Antibody Fv designs against a bacterial addiction module antitoxin

The starting design is an antibody Fv that sits on its target, a bacterial addiction module antitoxin, mainly through CDR-H2 and CDR-L3.

Starting design: VH: QVQLVESGGGLVQPGGSLRLSCAASGLTLSSYYMNWVRQAPGKGLEWVSVILLAGLEYYADSVKGRFTISRHNSKNTLYLEMNSLRPEDTAVYYCARSRGPGSVELDVWGQGTTVTVSS VL: DIQLTQSPSSLSASVGDRVTITCQASQDIDDELNWYQQKPGKAPKLLIYDTSKLHTGVPSRFSASGSGTDFTFTISSLQPEDIATYYCQHEPNKGLFKYTFGGGTKVEIK

Target: MSHKVELTPKAEKYLKSMPKKFARQIIGKLELLGENPRPRGCKKIKADKERFRIHSGNYRIIYEVRDNVLLVLVIRIDHRQGVYKRHIRSIT

Here is the predicted structure of the unmutated complex.
Amino acid sequence: MSHKVELTPKAEKYLKSMPKKFARQIIGKLELLGENPRPRGCKKIKADKERFRIHSGNYRIIYEVRDNVLLVLVIRIDHRQGVYKRHIRSIT
Amino acid sequence: QVQLVESGGGLVQPGGSLRLSCAASGLTLSSYYMNWVRQAPGKGLEWVSVILLAGLEYYADSVKGRFTISRHNSKNTLYLEMNSLRPEDTAVYYCARSRGPGSVELDVWGQGTTVTVSS
Amino acid sequence: DIQLTQSPSSLSASVGDRVTITCQASQDIDDELNWYQQKPGKAPKLLIYDTSKLHTGVPSRFSASGSGTDFTFTISSLQPEDIATYYCQHEPNKGLFKYTFGGGTKVEIK
Repeated sequence: MSHKVELTPKAEKYLKSMPKKFARQIIGKLELLGENPRPRGCKKIKADKERFRIHSGNYRIIYEVRDNVLLVLVIRIDHRQGVYKRHIRSIT
Repeated sequence: QVQLVESGGGLVQPGGSLRLSCAASGLTLSSYYMNWVRQAPGKGLEWVSVILLAGLEYYADSVKGRFTISRHNSKNTLYLEMNSLRPEDTAVYYCARSRGPGSVELDVWGQGTTVTVSS
Repeated sequence: DIQLTQSPSSLSASVGDRVTITCQASQDIDDELNWYQQKPGKAPKLLIYDTSKLHTGVPSRFSASGSGTDFTFTISSLQPEDIATYYCQHEPNKGLFKYTFGGGTKVEIK
């Protein structure tokens, strides 16, 4: 059973605003979520909402899985801060 | 042996509706981005719509809100539901595939089905 | 939106002639331009993708090059079976899946 992937208006707007190379990479990852909504490397964010995070390069993708209706809803896409800030946080 | 065959074209009055079908053989439609492209008589090619692997849909501005792309995976068939048809929708409609992310080229085409919208 | 302007809109040439068609984009599209051939009464057929790569089975007399905004398609020695309309095609640098075709170039013998 594959899940349908949908984007919130906010996530769609962000995706449309980025260079197409990165948008295509993100689309590819979203399509894989249709086949496997909990891939290796996903991180659970909110257990009660079935929310997860994955990455595409420096972009983070926040999504919700609704297994009862076979839906992956992409809540938000954002850009990580520079590598320097990310590295400092991961050390702590 | 890869083949796309469109059907369902015909003569329809303005404001009418029509559903086009594209049957695939030698390929699994759900593994590809599937497109509709149209060509008005004596005119160039115009992209109409695409459906992606996980069901994301995109439309040309000229048809948005009136046309709906879909596919039926077990029938291996692509559809274009056309509502509120206008004379400027008169064209040969082709279905065509692209391989997915990073591949915008349309490497397999059907032979087309003709839609005529006139009173 | 990106516009693709093909030149010329039509041309006539003799068998064996070198034929050159240009496609100009209204803004930089990097190297993502495709070329199609449509023979009279037939569906389009992919010839060249990613600016210069020949699709499988396409004769070597067809070639293309370019980058940025200016792209060129060439038939090195025109053959009778090359009578067709040729189209360039691109997806915009921003936005998704808004494919744009050029207006076409009709190639005739004589």

Numbering runs sequentially along each chain, without an antibody scheme. Heavy Tyr33 and Leu53 hydrogen-bond to target Glu31, while heavy Ala54 and Leu56 lie along the target strand carrying Val5 and Leu7. Light Glu32 and Glu91 meet a basic patch formed by target Lys20 and Arg24, and the CDR-L3 backbone bonds to target Lys16 and Lys20.

All structures are computed, and the effect of each change is inferred from those predictions rather than measured. Each mutant is made from and compared with the template, the best design so far.

1. Light G95L replaces a CDR-L3 glycine that shares a backbone hydrogen bond with target Lys16. Put simply, the change is predicted to make the Fv stick far less tightly, and it is dropped. No reliable pose emerges; the loop may lack room for leucine or need glycine's flexibility.

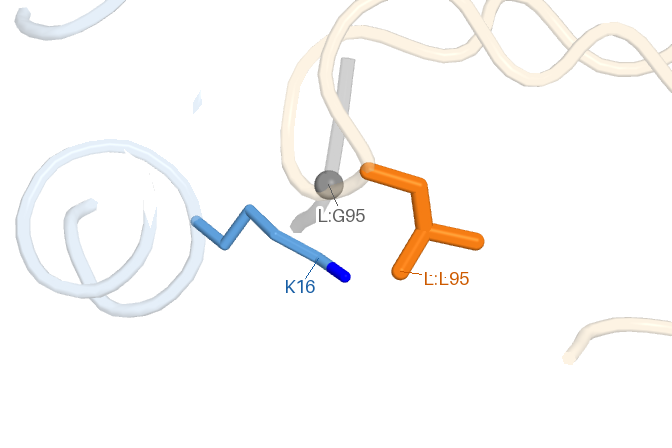
Light G95L beside target Lys16, with the old side chain gray, the new one orange and target residues blue. Throughout, dashed lines are the polar contacts of just the one model drawn; only those that persist from model to model count as bonds in the text.

2. Light P92Q changes a CDR-L3 proline whose backbone hydrogen-bonds to target Lys20. For this mutant, the modelled interface binds better, and it becomes the template. Light Gln92 only grazes that lysine, but light Asp30 gains a salt bridge to it. Removing the rigid ring may let the neighboring loops settle more favorably.

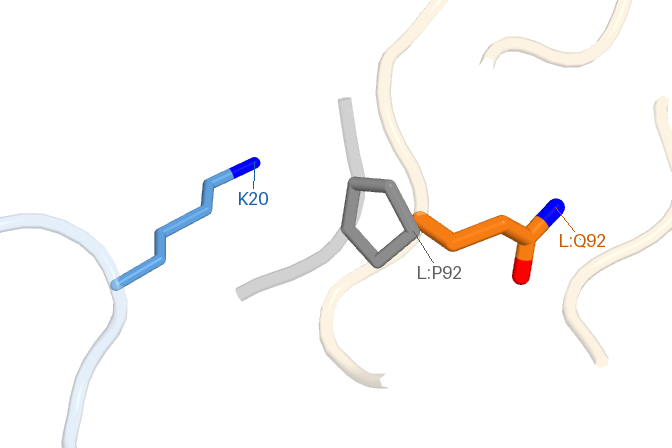
Light P92Q beside target Lys20.

3. Heavy L53F changes a CDR-H2 leucine that rests against target Glu31 and bonds to it through the backbone. The prediction makes this a looser binder than the template, so leucine stays. Phenylalanine keeps both contacts, and the heavy Ala54 backbone adds a bond to the same glutamate, so the contacts do not explain the loss.

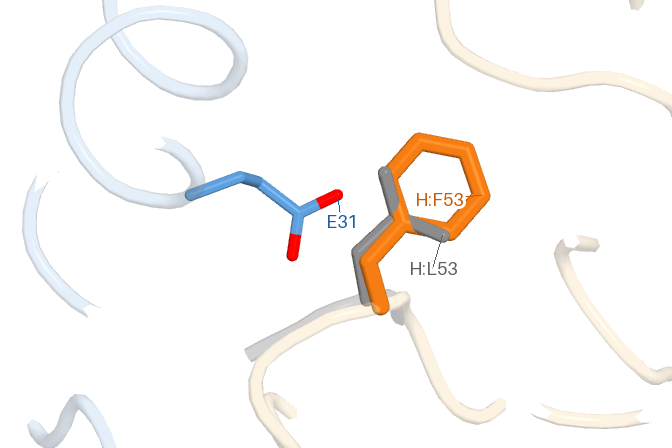
Heavy L53F beside target Glu31.

4. Heavy L56N replaces the CDR-H2 leucine lying against target Val5 and Leu7. Upon this change, the complex is expected to form far less readily, and the template stands. The Fv has no dependable placement. A polar amide is probably a poor partner for these two hydrophobic strand residues.

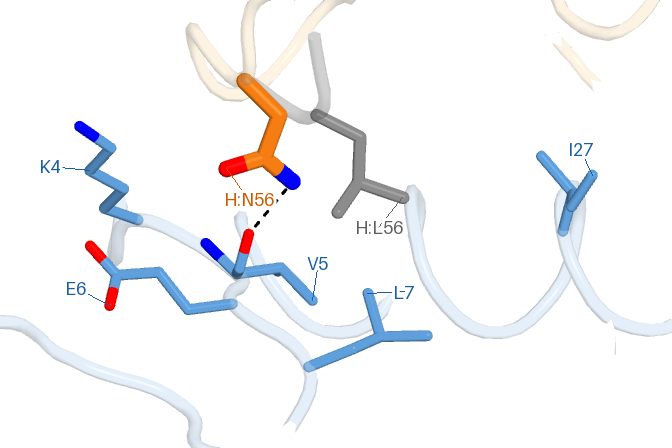
Heavy L56N with target Lys4 through Leu7 and Ile27.

5. Heavy Y58D replaces a CDR-H2 tyrosine that brushes target Glu12, Leu15, Lys16 and Ile27. The predicted effect on the Fv's hold: much looser, so the change is discarded. There is no trustworthy pose to inspect, but losing the ring and bringing negative charge near target Glu12 could both hurt.

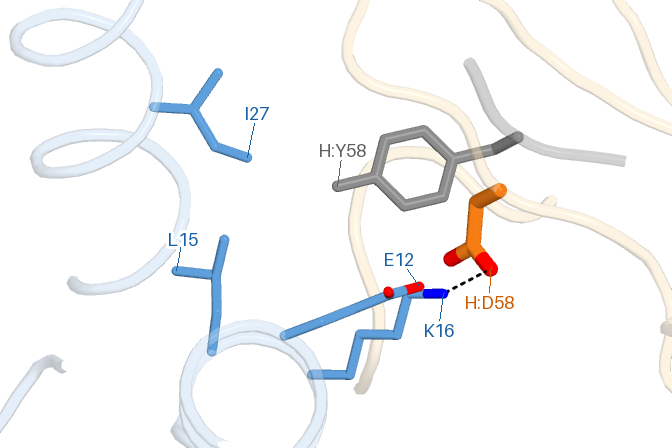
Heavy Y58D with target Glu12, Leu15, Lys16 and Ile27.

6. Heavy L56A shortens the leucine that covers target Val5 and Leu7. This form is modelled to grip far less tightly and is not kept. The Fv shifts: heavy Ala56 touches target Glu31, the backbones of heavy Ala54 and Ala56 bond to it, and heavy Ala54 reaches target Glu35. Heavy Tyr33 loses target Glu31, and heavy Ala54 loses its backbone bond with target Val5. Leucine's bulk seems to keep the loop aligned with the strand.

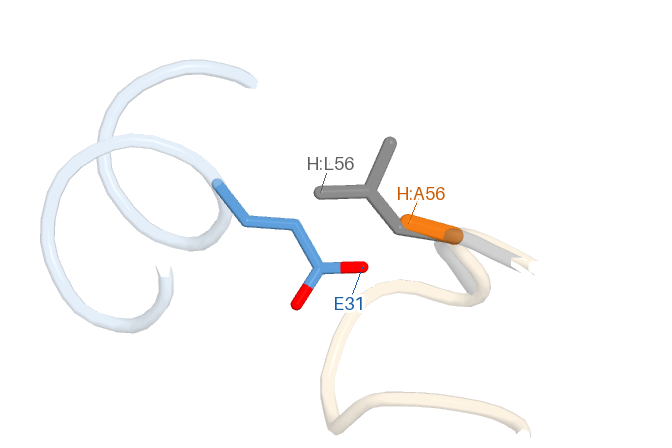
Heavy L56A near target Glu31, with the old binder laid onto the new pose.

7. Heavy L56Y puts an aromatic ring in place of the same leucine over target Val5 and Leu7. Put simply, the Fv is computed to stick much less tightly, and leucine remains. No convincing pose results. Together with asparagine and alanine, this suggests a site that needs a nonpolar side chain of about leucine's size.

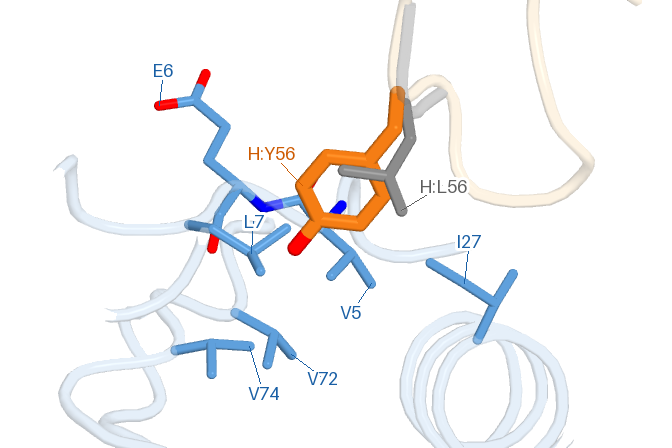
Heavy L56Y laid onto the earlier design's pose, with target Val5, Glu6, Leu7, Ile27, Val72 and Val74.

8. Heavy V104M lengthens a CDR-H3 valine that just reaches target Arg24. For this mutant, the interface is predicted to bind worse, and the template is unchanged. Methionine finds no consistent partner, and the bridge from light Asp30 to target Lys20 disappears. The longer side chain may disturb nearby loops.

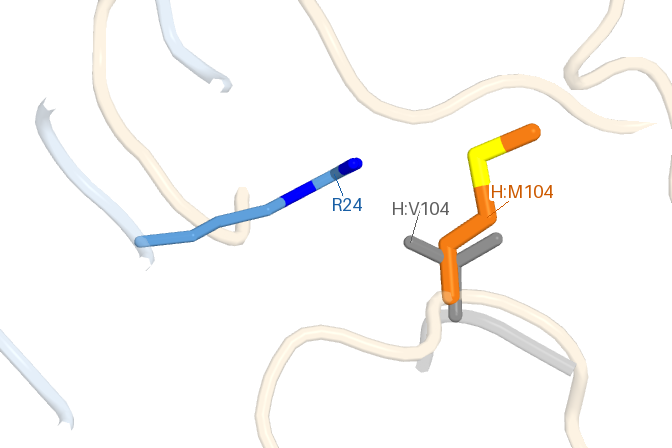
Heavy V104M beside target Arg24.

9. Light L96I swaps in an isomer of the CDR-L3 leucine nestled against target Leu15, Ala23 and Ile27. The change is expected to make a far looser binder and is dropped. Isoleucine touches the same three residues, so the contacts offer no explanation. Branching closer to the backbone might strain the loop.

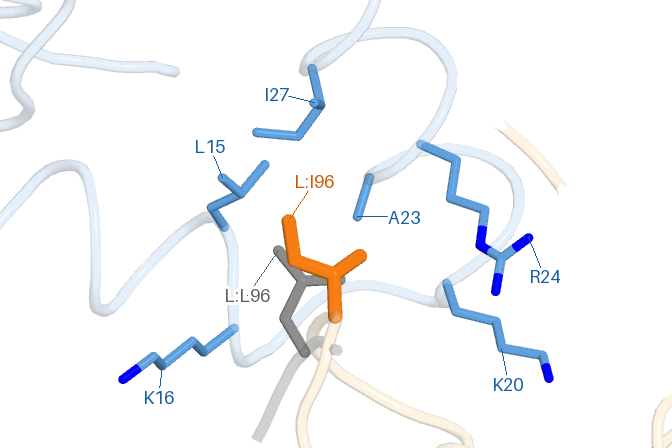
Light L96I with target Leu15, Lys16, Lys20, Ala23, Arg24 and Ile27.

10. Heavy A54K changes a CDR-H2 alanine that touches target Val5 and Glu31 and shares a backbone bond with the valine. Upon this change, the complex is predicted to form more readily, and the mutant becomes the template. Lysine keeps those contacts, extends over target Gly34 and Glu35, and forms a salt bridge with the latter. Reaching this acidic spot apparently outweighs a lost bridge between light Glu32 and target Lys20.

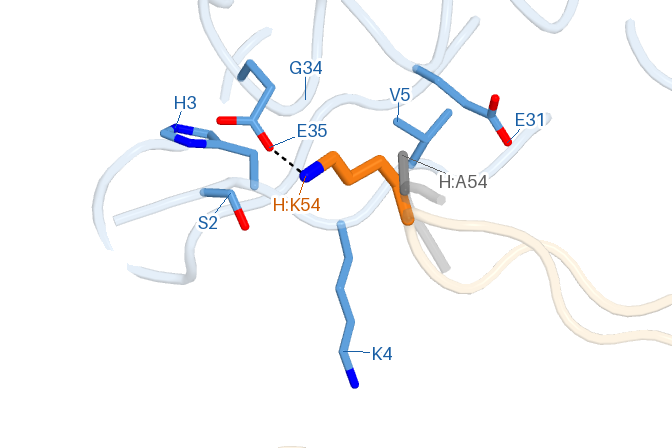
Heavy A54K with target Ser2 through Val5, Glu31, Gly34 and Glu35.

11. Light E91G removes a CDR-L3 glutamate that forms a salt bridge with target Arg24, leans on target Lys20 and bonds to that lysine through its backbone. The modelled effect on the hold: far looser, so glutamate stays. The pose is uncertain. Glycine probably costs both the charge pairing and some loop rigidity.

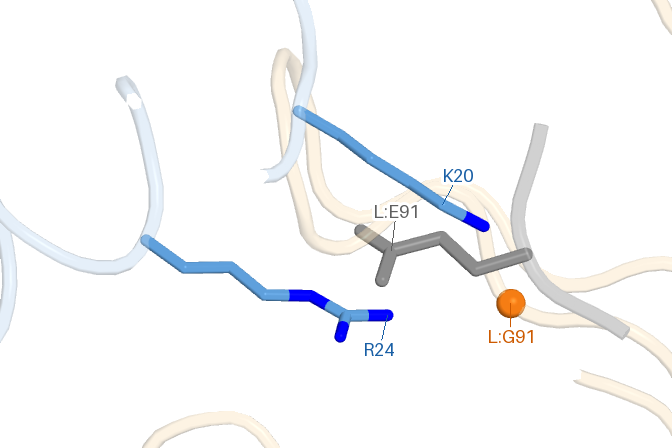
Light E91G laid onto the earlier design's pose, with target Lys20 and Arg24.

12. Light G95E adds an acid at the CDR-L3 glycine, which in this template only skims target Lys16, Met18 and Lys20. This form is predicted to grip about as tightly and is not adopted. Glutamate forms a salt bridge with target Lys16, which also gains contact with light Leu96 and is relieved of the like charge of heavy Lys64. Light Phe97 meets target Arg24 and Ile27. However, heavy Leu52 leaves target Ile27 and light Asp30 loses its bridge to target Lys20, so gains and losses may cancel.

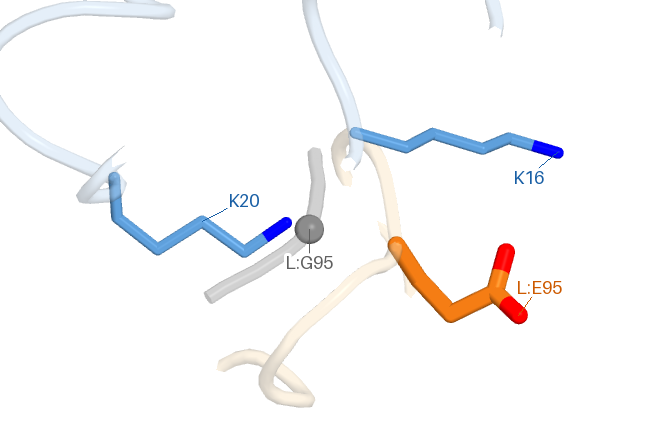
Light G95E with target Lys16 and Lys20.

13. Heavy S98R replaces a CDR-H3 serine with no lasting target contact. Put simply, the Fv is expected to stick far less tightly, and serine is retained. No reliable placement is found. A bulky, positive arginine could distort the loop or repel the basic patch around target Arg24.

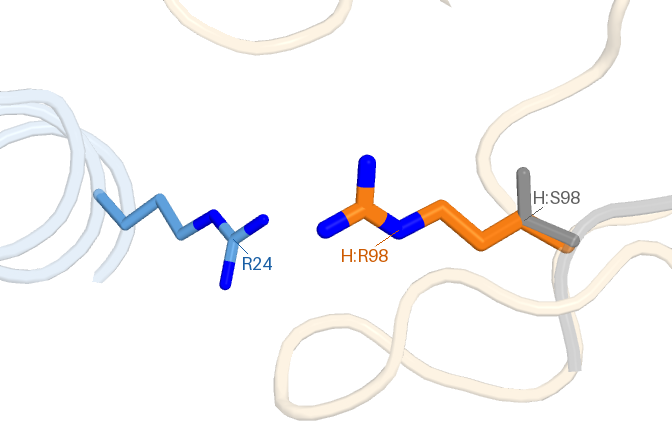
Heavy S98R laid onto the earlier design's pose, with target Arg24.

14. Heavy Y58F removes the hydroxyl from the CDR-H2 tyrosine, now in light contact with target Glu12, Leu15 and Ile27. For this mutant, the computed interface binds better, and the change is carried forward. The ring settles against target Leu7, Glu12 and Lys16. Heavy Lys64 gains a salt bridge to target Glu12, heavy Leu56 adds target Glu6, and light Lys94 reaches target Ser17. Given the aspartate result, the site appears to favor a nonpolar ring.

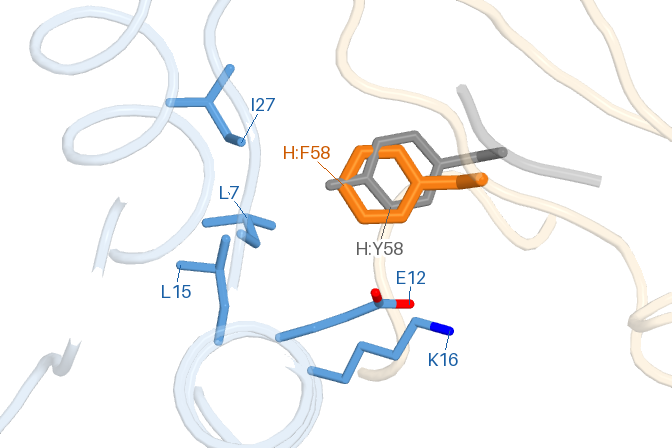
Heavy Y58F with target Leu7, Glu12, Leu15, Lys16 and Ile27.

15. Light G95E is made on the new template, where the glycine shares a backbone hydrogen bond with target Lys16. The prediction is a looser binder, so glycine stays. Glutamate merely brushes the lysine, without that bond or a salt bridge. Light Glu91 gains a bridge to target Lys20, while light Leu96 trades target Leu15 for target Arg24. A side chain here may cost more when there is a backbone bond to lose.

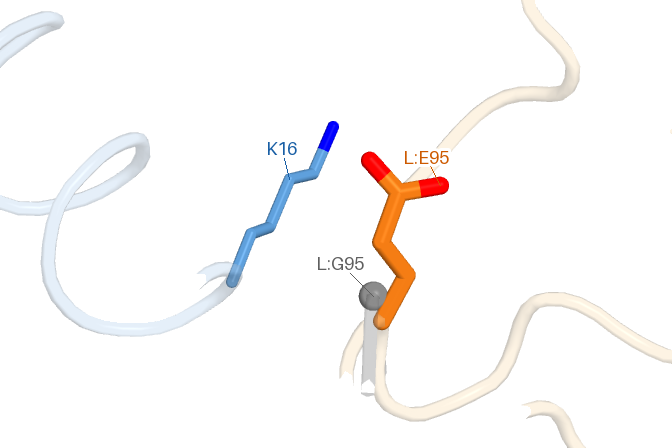
Light G95E beside target Lys16.

16. Light D31N neutralizes a CDR-L1 aspartate that has no regular partner on the target. Upon this change, the complex is modelled to form about as readily, and the template is kept. Asparagine also stays out of contact. Light Asp30 loses its bridge to target Lys20 and light Lys94 leaves target Met18, suggesting that neither contact is essential here.

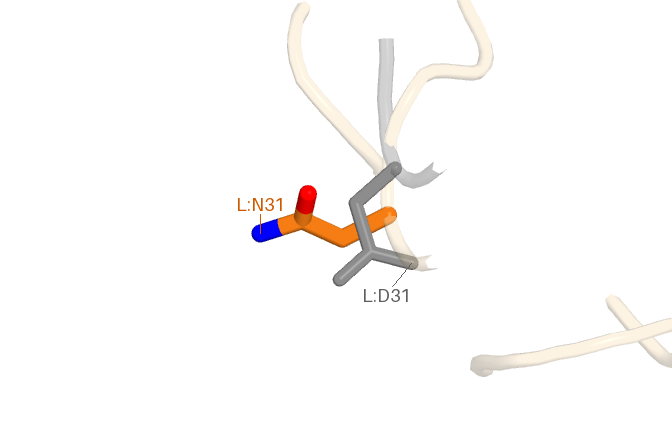
Light D31N, with no target residue close enough to draw.

17. Light G95D places a shorter acid at the glycine whose backbone bonds with target Lys16. This form is predicted to grip less tightly and is dropped. Aspartate only grazes the lysine, light Lys94 comes off target Ser17, and light Leu96 comes off target Leu15. As with glutamate on this template, the side chain seems to unseat the loop.

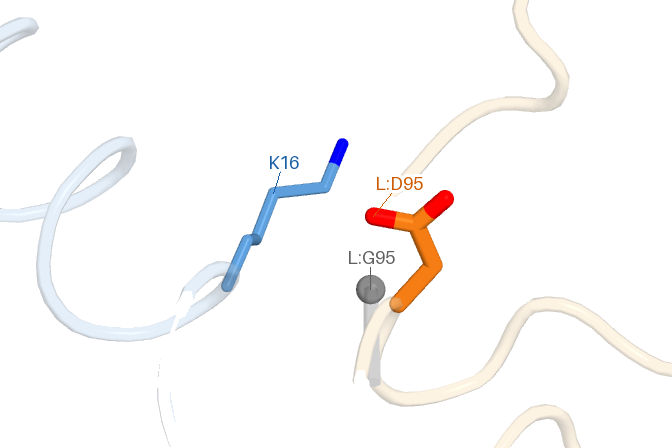
Light G95D beside target Lys16.

The best design overall is mutant 14, which carries light P92Q, heavy A54K and heavy Y58F. It is predicted to bind far better than the starting design, with a confidently modelled interface.

Final design: VH: QVQLVESGGGLVQPGGSLRLSCAASGLTLSSYYMNWVRQAPGKGLEWVSVILLKGLEFYADSVKGRFTISRHNSKNTLYLEMNSLRPEDTAVYYCARSRGPGSVELDVWGQGTTVTVSS VL: DIQLTQSPSSLSASVGDRVTITCQASQDIDDELNWYQQKPGKAPKLLIYDTSKLHTGVPSRFSASGSGTDFTFTISSLQPEDIATYYCQHEQNKGLFKYTFGGGTKVEIK

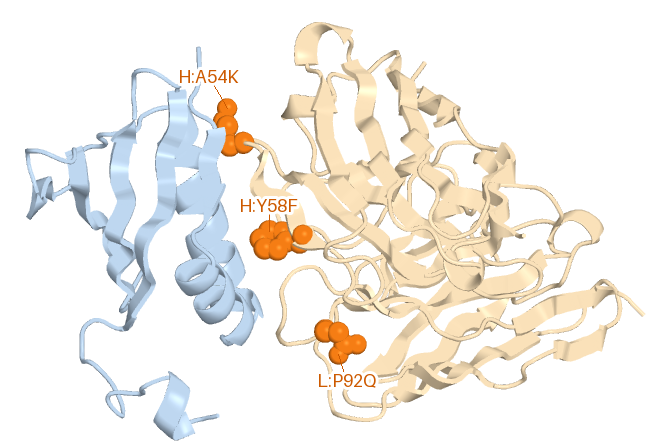
The whole final complex, with the target pale blue, the binder pale orange and side chains that differ from the start as orange spheres.

The predictions favor a binder anchored by two loops. In CDR-H2, they favor heavy Leu56 on the target's hydrophobic strand, a nonpolar ring at heavy position 58, and a long, positive side chain at heavy position 54 to reach target Glu35 while the backbone pairs with target Val5. Heavy Leu53 holds target Glu31 together with heavy Tyr33 of CDR-H1. In CDR-L3, they favor an acid at light position 91 facing target Arg24, glutamine over proline at light 92, glycine at light 95 against the target backbone, and leucine at light 96 on target Leu15 and Ala23.

The predictions argue against resizing heavy Leu56 or making it polar, putting an acid at heavy 58, stripping light Glu91 of its side chain, or moving the branch point of light Leu96. They also discourage added bulk at light 95 and at heavy 53, 98 and 104, even though the last two have little or no contact with the target.